A nanobody against a Streptomyces YwqK family antitoxin

The target was a YwqK family antitoxin from a Streptomyces toxin-antitoxin system, possibly a single domain of it. The site lay mostly on strands, with some loop residues, and mixed hydrophobic side chains with charged and polar ones.

Target sequence: MSSMRRVDADDPDVDIDMGNRMLYQDELFTGEVAEYQGEQIVCLDVYLDGVRNGLSQMWYPDGAQKLKGTVVNGSALGEFLEWHPNGVLKSRKFFDDDIYSLKEESVWDEQGNLVREWRREDG

Starting nanobody sequence: QVQLVETGGGLVQPGGSLRLSCTASGFFLFNRFMNWVRQAPGKGLEWLSGIETLTDDIYYADSVKGRFTISRDNAKNTLYLQMNSLQPDDTAVYFCAKNKGAGPYGAGRIDKIHYWGQGTQVTVSS

The two are predicted to dock like this:
Amino acid sequence: MSSMRRVDADDPDVDIDMGNRMLYQDELFTGEVAEYQGEQIVCLDVYLDGVRNGLSQMWYPDGAQKLKGTVVNGSALGEFLEWHPNGVLKSRKFFDDDIYSLKEESVWDEQGNLVREWRREDG
Amino acid sequence: QVQLVETGGGLVQPGGSLRLSCTASGFFLFNRFMNWVRQAPGKGLEWLSGIETLTDDIYYADSVKGRFTISRDNAKNTLYLQMNSLQPDDTAVYFCAKNKGAGPYGAGRIDKIHYWGQGTQVTVSS
Repeated sequence: MSSMRRVDADDPDVDIDMGNRMLYQDELFTGEVAEYQGEQIVCLDVYLDGVRNGLSQMWYPDGAQKLKGTVVNGSALGEFLEWHPNGVLKSRKFFDDDIYSLKEESVWDEQGNLVREWRREDG
Repeated sequence: QVQLVETGGGLVQPGGSLRLSCTASGFFLFNRFMNWVRQAPGKGLEWLSGIETLTDDIYYADSVKGRFTISRDNAKNTLYLQMNSLQPDDTAVYFCAKNKGAGPYGAGRIDKIHYWGQGTQVTVSS
């Protein structure tokens, strides 16, 4: 099992082409792109041939997880979870494999109370 | 070359409203963090609002929260800024802008913006 290459999004060798694909040293990038605040990783996305494809993660600057989900060919697919800074679940979104389709959403406040819930009923 | 085009600027009286639009030719706008930024005459750049387009998380600068609303229409490949209760201090060139990174940690960070539109002038004057 080989490690994926990880590059910093602020690396001067990282760029975007006319088709909005991620490049590293002028070639389509496959690997992880990280964003940092100081030494702390705050975003990590997997790219395949310059397009987000794989795990998408975000953290608060203190290292607590903020967001986790999966992207396929640039689009969210399946479950996306987001947490408040205090670690309580903030939202759950579910994306079906229709590129524009959020199917379900639940949102909670910082005390864990459900404040909004929605699901698509008409197909 | 990436081309972002803003429209909807113009002259408006104090208290009025405008809706700005931003679109691109040749690519889909909403696979990166997108922003609205303005520059008043003789002033620096001021970040106003951004949207993380994977999850639709929306961010506002305190100076415009409650008055300005960012939104998007994927089918039209268009980003919007609805501006209400405009005052003379809102006079500026308004830019649509795109981050290089996808995450929201560029919100409020002008130095994370990689591509800029040409801008559209908004003038609030009686």

Nothing was measured: all structures and effects on binding were computed. Residues are numbered sequentially along each chain, not by an antibody scheme. Each mutant was made from the running best, initially the starting nanobody, and compared with it.

The first mutant combined Arg32→Gln in CDR1 with Tyr105→Phe in CDR3. Arg32 had rested on target Ile16 and hydrogen-bonded to the Asn20 backbone, near the like charge of target Arg52. Tyr105 had lain against target Val42 and Pro61 and hydrogen-bonded to the Trp59 backbone. The pair was predicted to be binding-neutral and was not kept. In a shifted pose, Gln32 only grazed the target, while Phe105 kept the ring contacts, added target Gln37 and lost the hydrogen bond. Reduced repulsion may have offset the lost bonds.

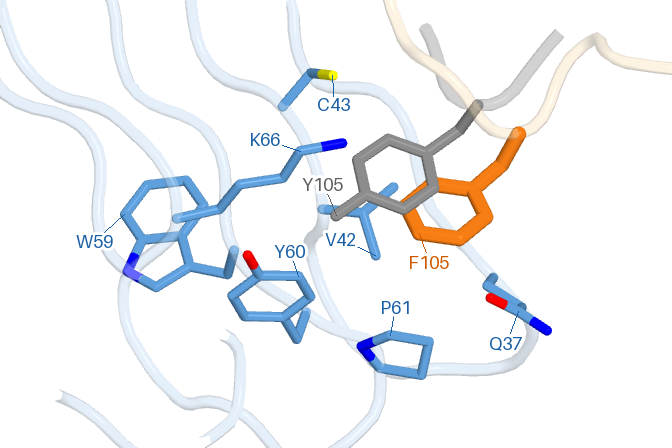
Tyr105→Phe, with the old side chain gray, the new one orange and target residues, including Gln37, Val42 and Pro61, blue. These views use one predicted model apiece and draw its polar contacts as dashes; only those that persist from model to model count as bonds in the text.

Thr55→Ala shortened a CDR2 residue that had touched target Phe80 and bonded through its backbone to target Lys93. On this prediction, the mutation would make binding no different, and it was set aside. Ala55 brushed target Glu82 and Lys90, and the pose shifted, trading some contacts for others of apparently similar worth.

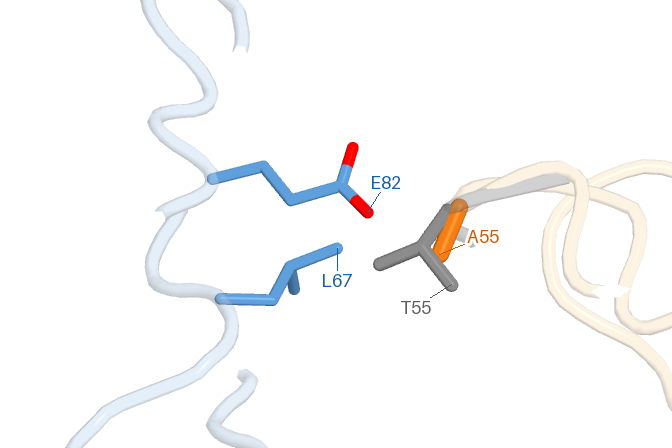
Thr55→Ala near target Leu67 and Glu82, with the old binder laid onto the new pose.

Arg32→Gln was next paired with Tyr105→Thr, again replacing the arginine beside target Ile16 and Asn20 and the ring on target Val42 and Pro61. Interaction with the target was predicted to be favoured, and this mutant became the running best. Thr105 hydrogen-bonded to target Glu35, and the pose shifted, bringing binder Val2 against target Met18 and Asn20. Since this mutant differed from the first only at position 105, threonine suited that position better than phenylalanine, probably because its hydroxyl could engage the carboxylate.

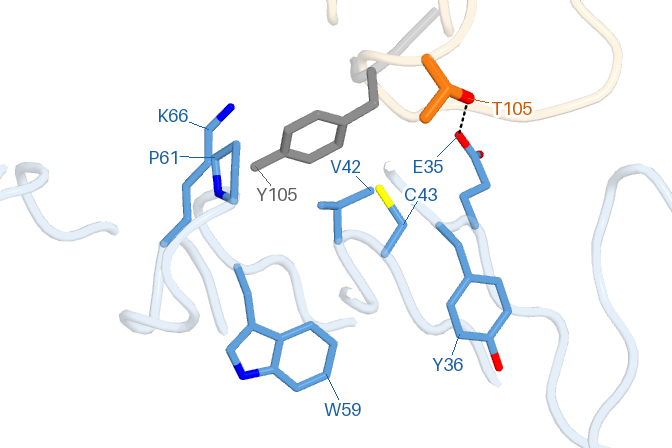
Tyr105→Thr among target Glu35, Val42, Trp59 and Pro61.

Thr55→Arg came with Lys100→Arg in CDR3. Thr55 now lay against target Lys66 and Glu82, while binder Lys100 touched target Val14 and Ile16 and bonded to the Val14 backbone. The pair was a large predicted loss for binding and was dropped. No reliable pose emerged, so contacts could not explain the result, although a bulky positive residue beside target Lys66 was a possible cause.

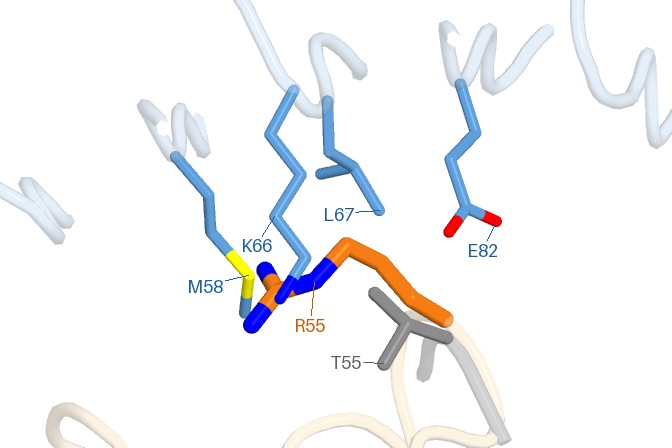
Thr55→Arg laid onto the earlier design's pose, near target Met58, Lys66, Leu67 and Glu82.

Leu54→Val and Asp57→Pro both altered CDR2. Leu54 had nestled against target Leu67 and Phe80, and Asp57 had formed salt bridges with target Lys66 and Lys90, despite the nearby Glu82. As modelled, these mutations would make binding much weaker, and neither was kept. Val54 reached Leu67 but not Phe80, and Pro57 scarcely met Lys66. Shorter hydrophobic reach, lost charge pairing and proline's backbone constraint could each have contributed.

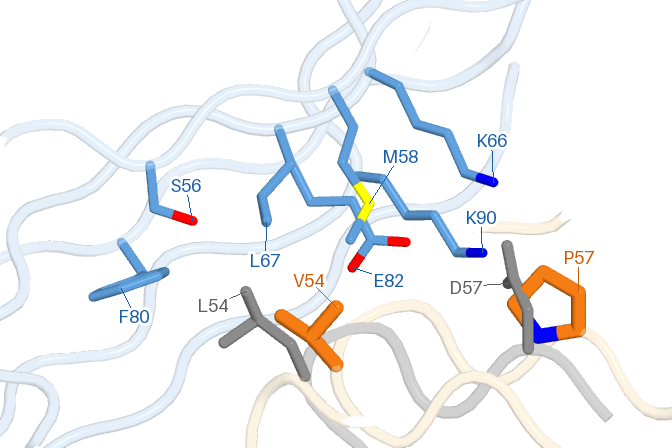
Leu54→Val and Asp57→Pro with target Lys66, Leu67, Phe80 and Lys90.

Phe27→His and Phe30→Asp replaced CDR1 rings that had touched target Asn20 and target Ala76 and Phe80, respectively. The computed interaction was essentially unaffected, and the running best stood. His27 had no lasting contact and Asp30 only marginal ones. New hydrogen bonds, from binder Asn31 to target Asp45 and binder His114 to target Asp15, may have compensated.

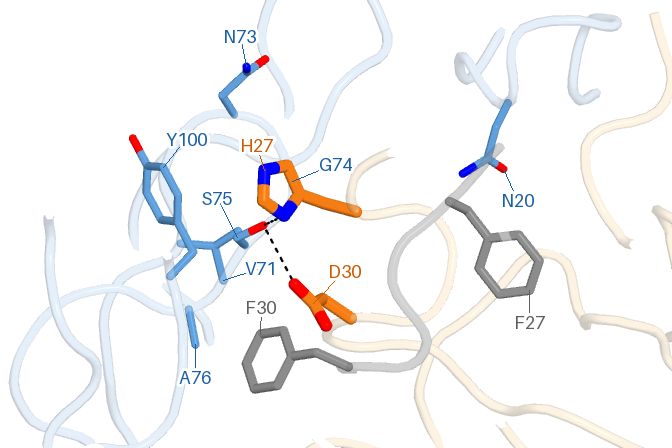
Phe27→His and Phe30→Asp with target Asn20, Gly74, Ala76 and Tyr100.

Phe28→Trp enlarged a CDR1 residue that had leaned on target Ser75. It was binding-neutral in the prediction and was not carried forward. Trp28 merely skimmed target Gly74, Ser75 and Tyr100, suggesting that there was no pocket to reward a larger ring.

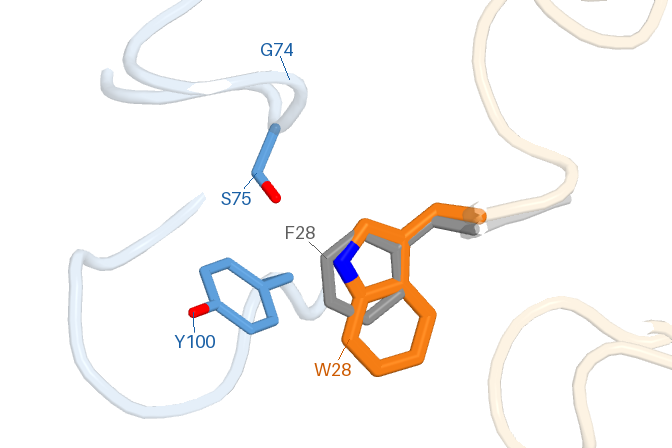
Phe28→Trp beside target Gly74, Ser75 and Tyr100.

Asp57→Ser was combined with Gly101→Val in CDR3. Asp57 had paired with target Lys66 and Lys90, whereas Gly101 had hardly reached target Glu35. On this prediction, binding would be far weaker, and the mutant was discarded. Ser57 made no salt bridges, Val101 met target Ala9, and a shift in pose cost binder Val2 its contacts with target Met18 and Asn20. Both replacements of Asp57 had now fared badly, which implicated its charge, though neither was made alone.

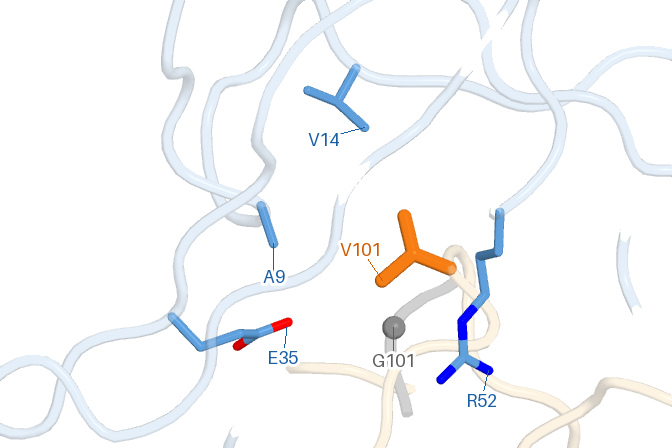
Gly101→Val with target Ala9, Val14, Glu35 and Arg52.

Phe28→His and Gly101→Phe changed the ring on target Ser75 and the glycine near target Glu35. Under this mutant, the modelled interaction was strongly favoured, and it became the running best. His28 made only glancing contact, but Phe101 settled among target Ala9, Val14, Met22, Val33 and Tyr47. Nearby, binder Pro104 met target Met58, and the binder's Thr105 backbone bonded to Glu35. Burying a ring in a hydrophobic pocket that glycine left empty and valine only partly reached was the likeliest explanation, although the mutations were not separated.

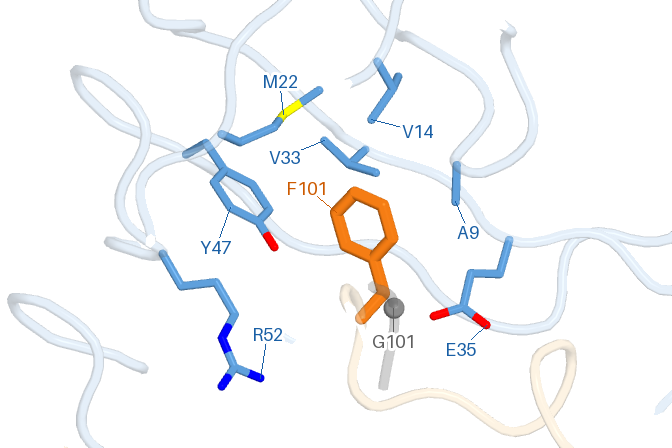
Gly101→Phe among target Ala9, Val14, Met22, Val33 and Tyr47.

His28→Lys and Asn31→Gly followed in CDR1. His28 had brushed target Ser75 and Tyr100, and Asn31 had held target Arg52 through both side chain and backbone. The pair was predicted to be neutral for binding and was not kept. Lys28 bonded to the backbone of target Ile99, and Gly31 retained the backbone bond to Arg52. Either the asparagine side chain mattered little or the lysine made up for it.

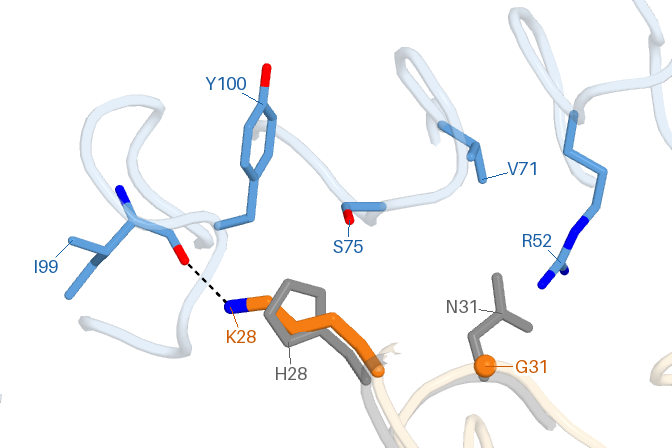
His28→Lys and Asn31→Gly with target Arg52, Ser75, Ile99 and Tyr100.

Phe33→Met changed a CDR1 residue with no persistent target contact, and His114→Asp a CDR3 residue resting on target Ile16. Together they were expected to make binding no different, so the running best remained. Met33 stayed out of contact and Asp114 still lay on Ile16, which suggested that this contact did not require a ring.

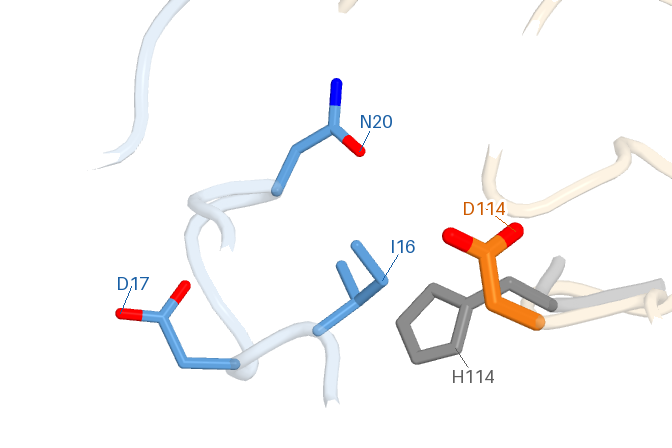
His114→Asp beside target Ile16, Asp17 and Asn20.

Asn31→Ile and Arg109→Tyr replaced the side chain bonded to target Arg52 and a CDR3 salt-bridge partner of target Asp10. The predicted interaction was about the same, and neither mutation was retained. Ile31 kept the backbone bond and lay against target Arg52 and Ala76, while Tyr109 lost steady contact. The added packing may have balanced the missing salt bridge.

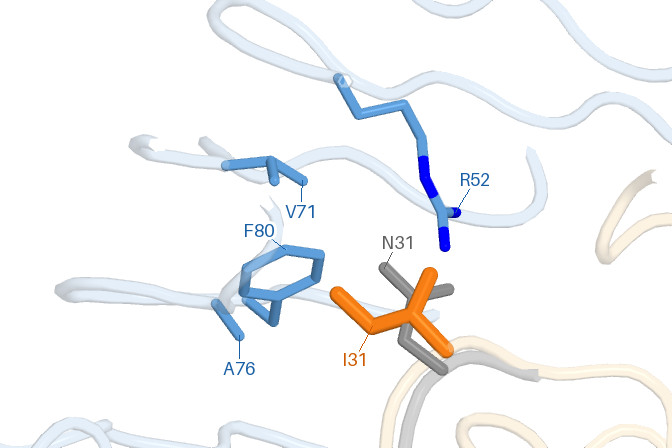
Asn31→Ile with target Arg52, Val71, Ala76 and Phe80.

Ala102→Gly and His114→Trp both lay in CDR3, where Ala102 had lightly touched target Glu35 and Arg52, and His114 had sat on target Ile16. The mutant was a predicted loss for binding and was dropped. Gly102 still grazed Glu35, and Trp114 covered target Asp15 as well as Ile16. These contacts did not explain the loss; a more flexible loop or the bulk of tryptophan might have been responsible.

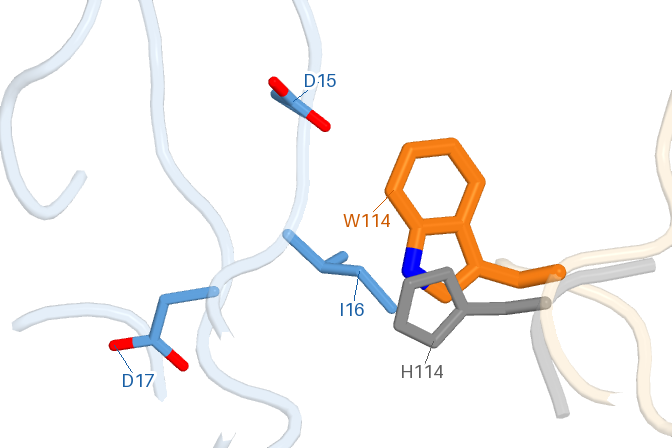
His114→Trp beside target Asp15, Ile16 and Asp17.

His28→Lys returned with Glu52→His in CDR2. Both old residues had made only faint contact, His28 with target Ser75 and Tyr100, and Glu52 with target Met58. On this prediction, the pair would make binding stronger, and it became the running best. His52 pressed against Met58, binder Phe101 also reached target Ile16, and Lys28 remained peripheral. Histidine plausibly suited the nonpolar methionine better than a carboxylate had, but its contribution was not isolated.

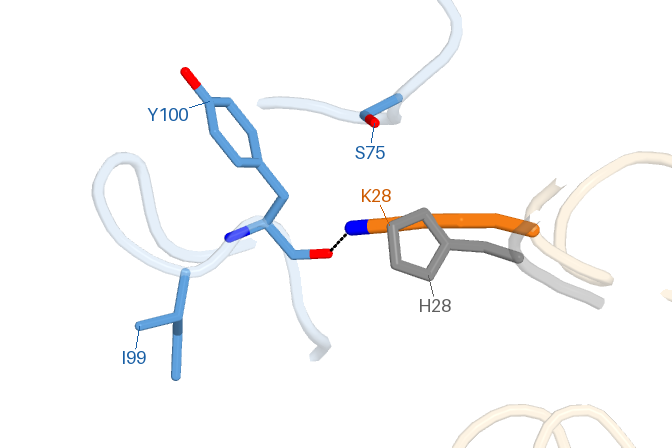
His28→Lys near target Ser75, Ile99 and Tyr100.

Phe30→Leu changed a CDR1 residue that by then rested on target Phe95. Interaction with the target was computed to be favoured, and the mutation was kept. Leu30 still touched Phe95, while binder Leu54 moved off target Leu67 onto Phe95 and gained a backbone hydrogen bond to target Lys93. Binder His52 lost its packing with target Met58. The smaller side chain may have let CDR1 and CDR2 fit together around Phe95.

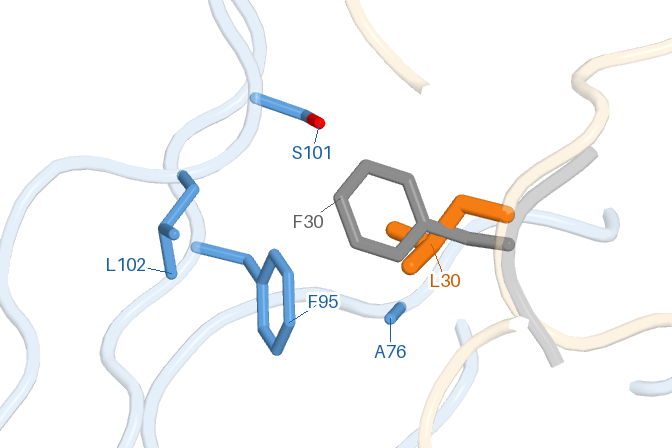
Phe30→Leu with target Ala76, Phe95, Ser101 and Leu102.

This mutant was the best overall, with a confidently modelled interface and predicted binding far better than the start's. It differed from the start by Phe28→Lys, Phe30→Leu, Arg32→Gln, Glu52→His, Gly101→Phe and Tyr105→Thr.

Final nanobody sequence: QVQLVETGGGLVQPGGSLRLSCTASGFKLLNQFMNWVRQAPGKGLEWLSGIHTLTDDIYYADSVKGRFTISRDNAKNTLYLQMNSLQPDDTAVYFCAKNKFAGPTGAGRIDKIHYWGQGTQVTVSS

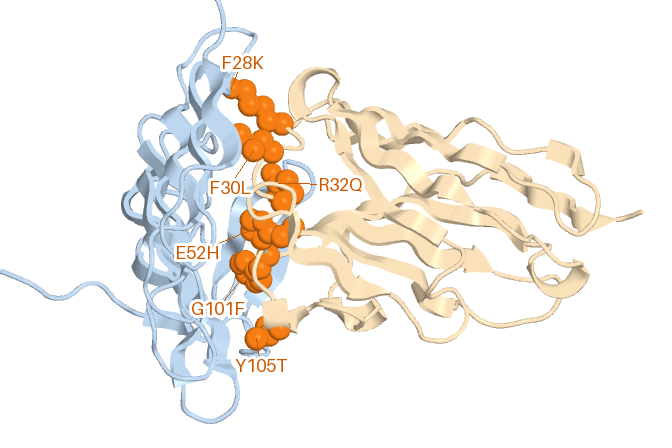
The final complex, with the target pale blue, the binder pale orange and side chains that differ from the start as orange spheres.

The predictions favoured a binder whose CDR3 placed an aromatic ring at position 101 in the target pocket of Ala9, Val14, Met22, Val33 and Tyr47, and a small hydroxyl side chain at 105 beside target Glu35. They also favoured leucines at binder positions 30 and 54 against the target's Phe80 and Phe95 patch, an acid at 57 facing target Lys66 and, less certainly, histidine at 52 and glutamine at 32. Binder Arg109 and Lys112 paired with target Asp10, while binder Lys98, His114 and Tyr115 hydrogen-bonded along target Ile16 to Asn20. Binder positions 27, 28, 31 and 33 appeared tolerant. The changes to avoid, each seen only as a pair, were removing the acid at 57 alongside valine at 54 or 101, arginines at 55 and 100, and glycine at 102 with tryptophan at 114.